The target is the epsilon subunit of bacterial F0F1 ATP synthase, and the binder is a nanobody. Residues are numbered sequentially along each chain, not by an antibody scheme. All structures and binding outcomes here are computed predictions, not assay results.

Target: MTLLLSVPTGVVLDVPVTKVSGESDRGSFTLLPRHADGAMLLRPGLLSYVGEDGAEVFVAVDEGVLVKAGEQVRVACMRAVVAGDLEGARSALARHLRERSEHERKARSVLMALEADVLRRLGELR

Starting design: QVQLVESGGGLVQVGGSLRLSCVVSGSINDLYSMGWYRQAPGKRREMVADIFNNGDTNYAGSVKGRFTISRDNAKKTSYLQMNNVKPEDTGVYYCRLIFRRTYWGQGTQVTVSS

Folding the sequences together gives this model.
Amino acid sequence: MTLLLSVPTGVVLDVPVTKVSGESDRGSFTLLPRHADGAMLLRPGLLSYVGEDGAEVFVAVDEGVLVKAGEQVRVACMRAVVAGDLEGARSALARHLRERSEHERKARSVLMALEADVLRRLGELR
Amino acid sequence: QVQLVESGGGLVQVGGSLRLSCVVSGSINDLYSMGWYRQAPGKRREMVADIFNNGDTNYAGSVKGRFTISRDNAKKTSYLQMNNVKPEDTGVYYCRLIFRRTYWGQGTQVTVSS
């Protein structure tokens, strides 16, 4: 099984793996080579893989999409930090969420106003 | 083809300093992560320091404040500055590159003598 991790600026990982684990919008997941094919939305969080040598590698990821097609796992996300261990990945994720939270506060206010406007329009149409 | 060439290992006295270098040969872009790992006899290979694709760094607790990882993207080189070394720092130090695939160096021996 291979893991291909891409960000807008290019491919960050293209590695042979025996296992991929992470967090989706529907909860934690684990993918093995014989796992059923499919796609899922990733939440900002930790993604991990186990290489052929049995070592586990942790990656701090932003929101993205994961697609499993046969023995290929493709992940596309806006940001990815490839960390060596769990502690490093947690630190990278915490920094990312902090920075995003500061910027997203303003963006979220705009989105919330747009959502309220959309719901109001839908209510008027009904 | 991507290869890693490590240098700077050797014998160092307790409290001394040593600088390891890892040069990447081959074609890479700036989206790589590099790290230094070590393995003492009878122990598993452990992370010492990482410098990630976005420039952020991370250190093992046992080396924080004593070791510094850096990189020079123009030279495709990672450095590990080891200061105030201790006997427990003895081991084989491996450079790791993550650029589309994972690459490992051959390792360089660091021996801390009292």

The starting design sits along a target strand, with CDR2 residue F52 against target V81, V82 and A83, and N53 hydrogen-bonded to the backbone of target A80. Also in CDR2, D56 forms a salt bridge with target R95. L31 in CDR1 touches target G10, and I98 in CDR3 rests on target V82. Each variant mutates the binder and is compared with the reference, the best design so far, which stays in place unless beaten.

What is the effect of L31F on binding?

Prediction: Positive. Leucine reaches only target G10, while phenylalanine also covers V7, V11 and V12, so the larger ring probably buries more of this greasy patch. Binder I98 gains contact with target G84, although binder D56 comes near the like-charged target E99. This variant becomes the reference.

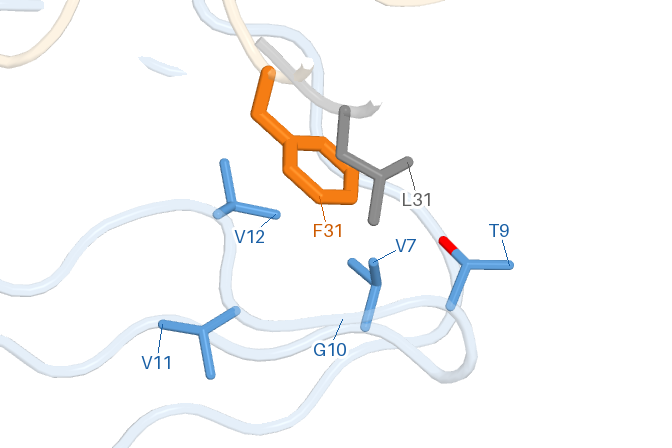
L31F by target V7, G10, V11 and V12, with the old side chain gray, the new one orange and target residues blue. Throughout, dashed lines are the polar contacts of just the one model drawn; a bond that most other predictions lack is treated as absent in the text.

Would you expect F31T + S33D to help the binder engage the target?

Prediction: No, it should hinder engagement greatly. No reliable pose emerges. In CDR1, threonine gives up the ring's reach, and aspartate puts a charge where S33 bonds to the backbone of target V82. Either could be responsible.

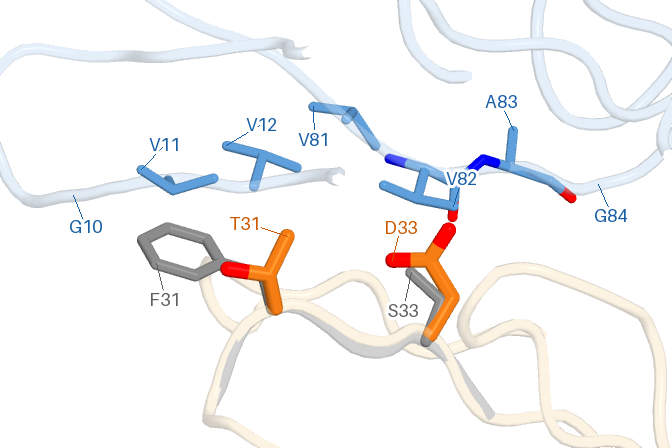
F31T + S33D overlaid on the reference pose, by target V11, V12 and V82.

Is binding tighter, looser or the same with F52W + N54R?

Prediction: Much looser, with the binder's placement uncertain. Reference F52 lies against target V81, A83 and G88, where tryptophan may be too bulky. N54 only grazes target R79 and V81, and an arginine here might be repelled by R79.

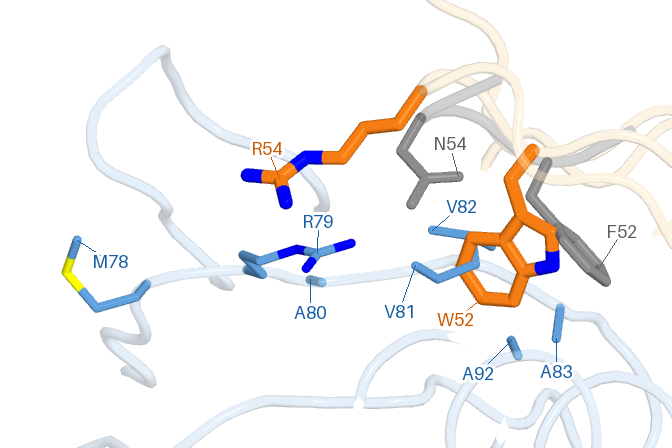
F52W + N54R overlaid on the reference pose, by target R79, V81 and A83.

Does F31Y + R96T strengthen the binder's hold?

Prediction: No, binding gets far weaker. The pose is unresolved. Tyrosine adds a hydroxyl beside the target's valines, while threonine cannot keep the salt bridge from CDR3 residue R96 to target D85. Their effects cannot be separated.

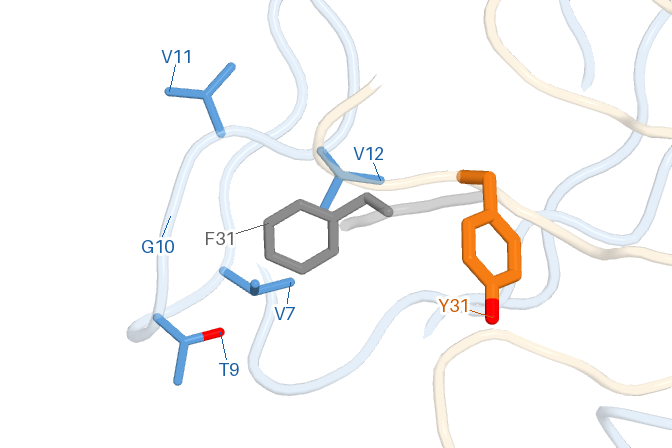
F31Y overlaid on the reference pose, by target V7, G10, V11 and V12.

What is the verdict on D50E?

Prediction: Unfavourable, with weaker binding. D50 in CDR2 has no lasting target contact, and the longer glutamate brings its negative charge near target D85. Repulsion plausibly outweighs a new hydrogen bond from binder R96 to the backbone of target A83.

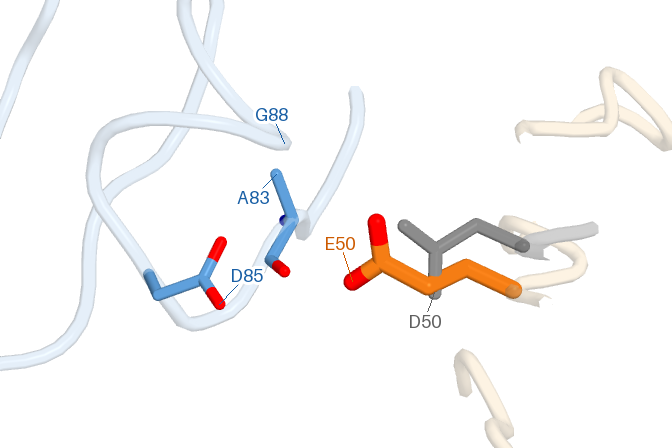
D50E by target A83, D85 and G88.

What effect does F31M + N53D have on binding?

Prediction: Strongly negative, and no dependable pose is found. Methionine replaces the ring on the valine patch. Reference N53 bonds to the backbone of target A80 and V82, and aspartate lacks its side-chain hydrogen-bond donor, which may matter.

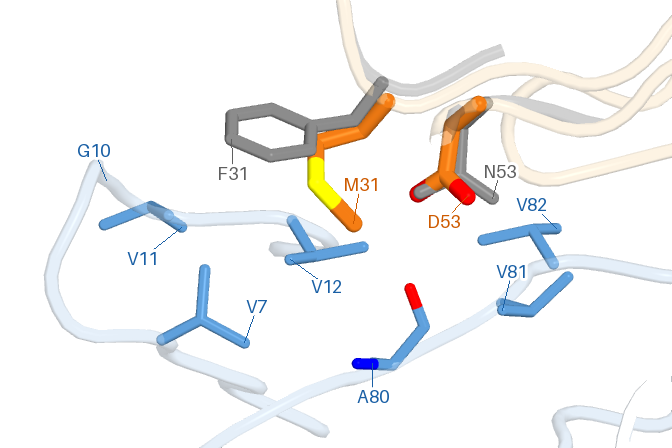
F31M + N53D overlaid on the reference pose, by target V11, V12, A80 and V82.

Would you expect F31Q + S33E to help engagement?

Prediction: No, it should hurt considerably. The docking is uncertain. Glutamine is polar for a patch of valines, and glutamate may be too long and charged to replace serine against the backbone of target V82.

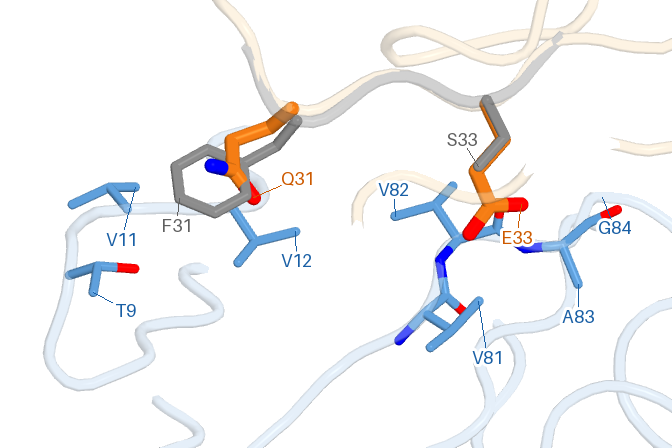
F31Q + S33E overlaid on the reference pose, by target V11, V12 and V82.

Give a verdict on F52L: tighter, looser or the same?

Prediction: Looser, without a trustworthy pose. Leucine stays hydrophobic but is smaller, so with this reference's other residues it may underfill the space against target V81, A83 and G88.

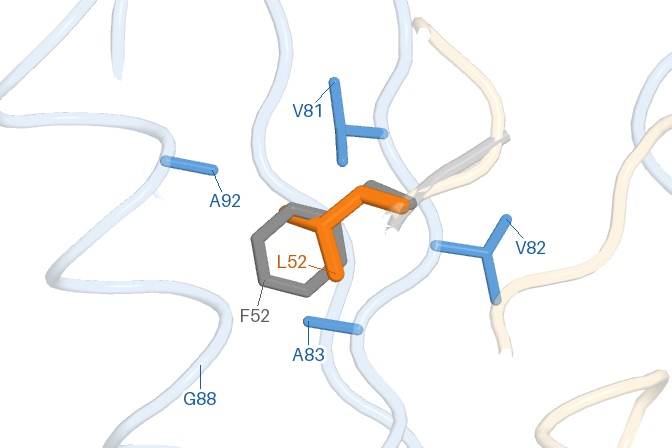
F52L by target V81, A83 and G88.

Does F52Y + R96Y strengthen the hold on the target?

Prediction: No, binding weakens sharply. The binder cannot be placed reliably. One tyrosine adds a hydroxyl at a nonpolar contact, and the other removes the charge paired with target D85. Both are plausible costs.

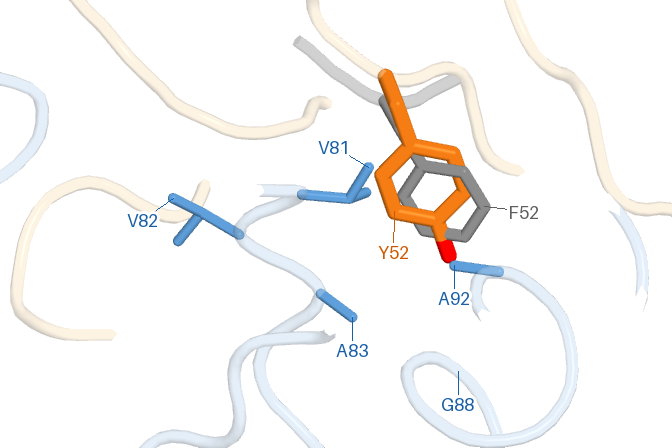
F52Y overlaid on the reference pose, by target V81, A83 and G88.

What is the verdict on R96N + R100I?

Prediction: Very unfavourable, with much weaker binding and no settled pose. Asparagine forfeits the salt bridge to target D85. Reference R100, also in CDR3, rests on target V15 and has a backbone hydrogen bond with Y49, an arrangement that branched isoleucine might disturb.

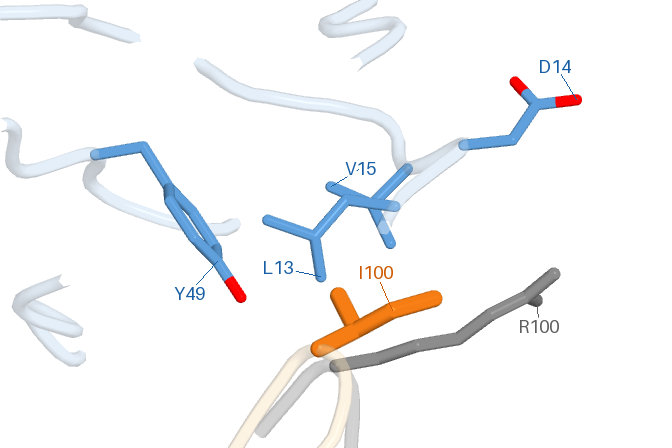
R100I overlaid on the reference pose, by target D14, V15 and Y49.

What is the effect of F31L + N54P?

Prediction: Negative, with the pose in doubt. Returning to leucine presumably shrinks the contact with the target's valines, and proline may strain the CDR2 turn beside target R79 and V81.

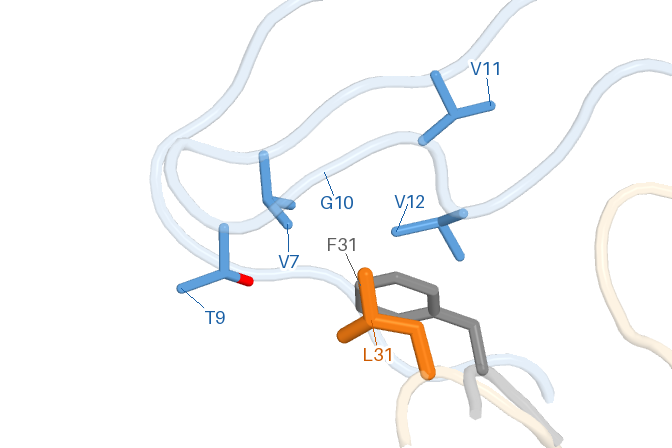
F31L by target V7, G10, V11 and V12.

Would you expect F31M to help the binder engage?

Prediction: No, it should hinder engagement. No clear pose results. Methionine is hydrophobic too, which suggests that the flat, rigid ring fits target V7, G10, V11 and V12 better than a flexible chain.

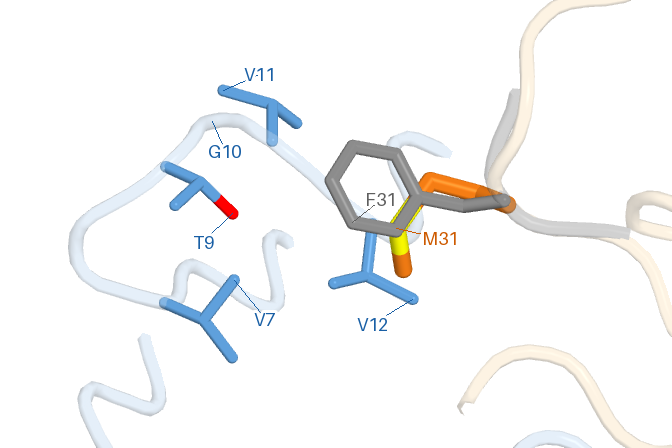
F31M overlaid on the reference pose, by target V7, G10, V11 and V12.

Tighter, looser or the same with N53L?

Prediction: Far looser, and the placement is unreliable. Leucine is close to asparagine in size, but its side chain cannot hydrogen-bond. This points to the bonds with the backbone of target A80 and V82 as an anchor.

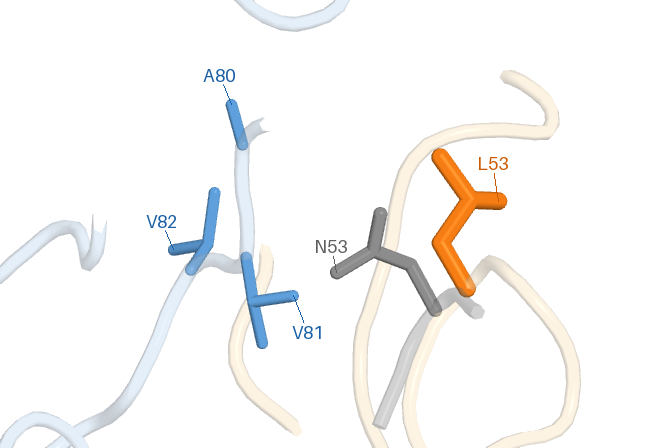
N53L by target A80, V81 and V82.

Does S33G strengthen binding?

Prediction: No, binding gets much weaker. A convincing pose is missing. Glycine removes the hydroxyl that likely makes the bond to the backbone of target V82, and it may also loosen CDR1.

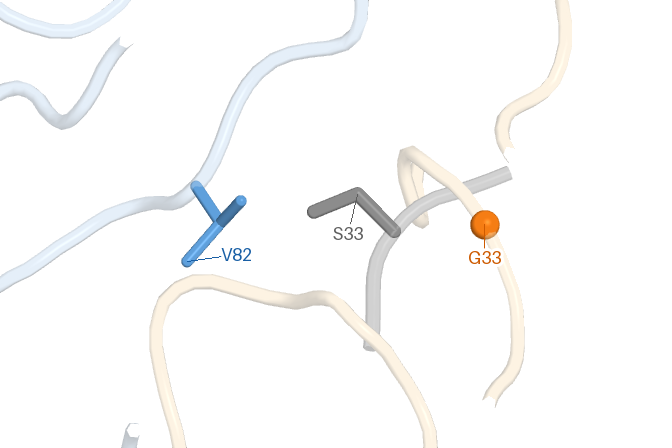
S33G by target V82.

What is the verdict on F31R?

Prediction: Unfavourable, with weaker binding and an uncertain pose. Arginine has the length to reach the target's valines, but its charged tip is probably a poor substitute for the ring.

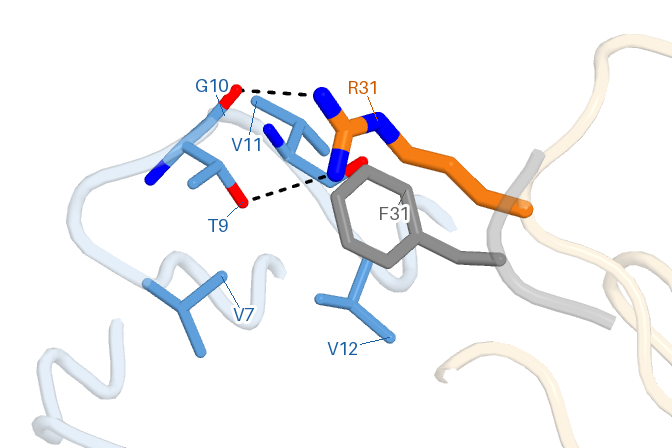
F31R by target V7, G10, V11 and V12.

What effect does N54A have?

Prediction: Strongly negative, leaving no credible pose. N54 only brushes target R79 and V81, so its contacts do not explain the loss. Asparagine may instead support the shape of the CDR2 turn.

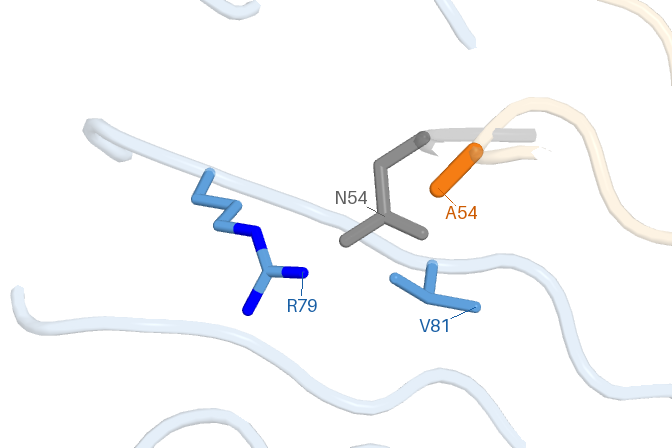
N54A by target R79 and V81.

Would you expect D50E + F52L to help engagement?

Prediction: Yes, it should help greatly. Each mutation loses alone, but together they shift the pose. L52 keeps target V81 and A83 while releasing G88. E50 now touches target A83 and bonds to the backbone of G84, though it remains near the like-charged D85. Binder framework residue M47 settles on target D85, and binder N58 bonds to D85 and touches G88. Meanwhile F31 leaves target V7, G10 and V11. The smaller leucine may let glutamate reach its backbone partner. This variant becomes the reference.

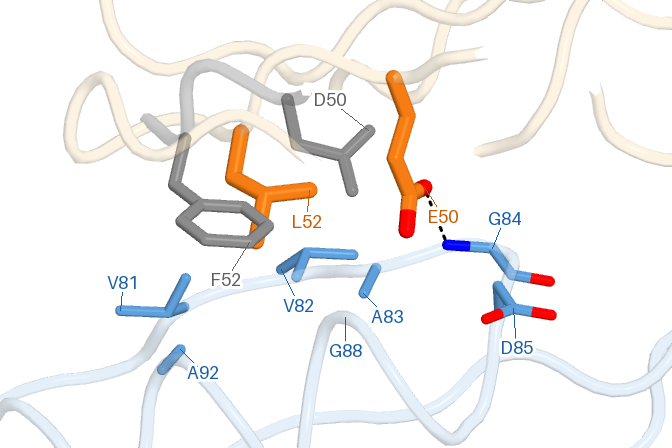
D50E + F52L by target V81, A83, G84 and D85.

Give a verdict on F31D + E50Q: tighter, looser or the same?

Prediction: Much tighter. Q50 no longer packs against target A83, but it keeps the G84 backbone bond and replaces the repulsion with a hydrogen bond to D85. F31 has no stable contact in this reference, and D31 only skims target V12. Binder R96 gains a bond to the target's G84 backbone, while binder N58 loses its contacts with D85 and G88. Relief of the charge clash is the likeliest cause, though neither mutation is tested alone here. This variant becomes the reference.

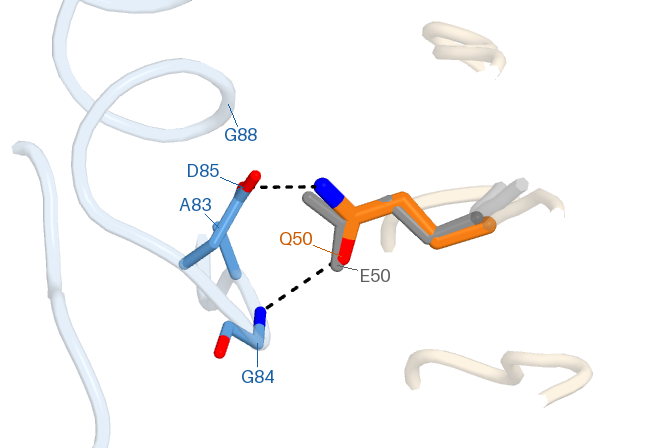
E50Q by target A83, G84 and D85.

Does S33N + N54L strengthen the binder's hold?

Prediction: No, binding gets far weaker. N33 keeps the backbone bond to target V82 and also presses against that residue, while L54 adds target R79 to the existing V81 contact. However, binder R96 loses its bond to target G84. The extra packing may come at the cost of a strained fit or a disturbed CDR2 turn.

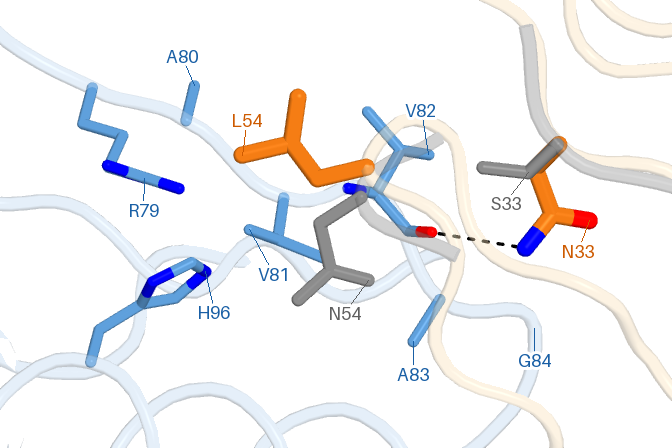
S33N + N54L by target R79, V81, V82 and G84.

The best design overall carries L31D + D50Q + F52L. It has a confidently modelled interface and is predicted to bind far better than the start.

Final design: QVQLVESGGGLVQVGGSLRLSCVVSGSINDDYSMGWYRQAPGKRREMVAQILNNGDTNYAGSVKGRFTISRDNAKKTSYLQMNNVKPEDTGVYYCRLIFRRTYWGQGTQVTVSS

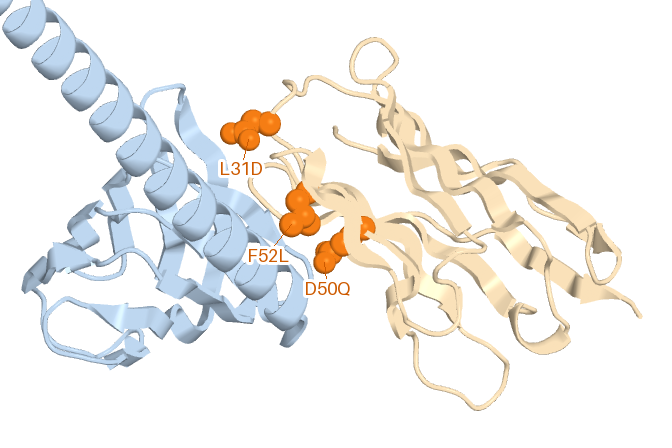
The final complex, with the target pale blue, the binder pale orange and side chains that differ from the start as orange spheres.

The predictions favour a binder that hydrogen-bonds along the target's backbone from A80 to G84. That means a small hydroxyl at binder position 33 and asparagine at 53, with asparagine also kept at 54. Beside target D85, they favour neutral glutamine at binder 50, together with leucine at 52 against target V81 and A83. Arginine at binder 96 bonds to target G84, though it is never changed alone.

Around this core, binder D56 pairs with target R95, M47 rests on D85, and I98 covers V57 and V82. Binder R100 bonds backbone to backbone with target V12 and D14, and R101 lies on V15. Phenylalanine at binder 31 is favoured in the original pose but appears dispensable after the shift.

The predictions argue against leaving a negative charge facing target D85, stripping the polar side chains at binder 33, 53 or 54, and judging positions 50 and 52 separately.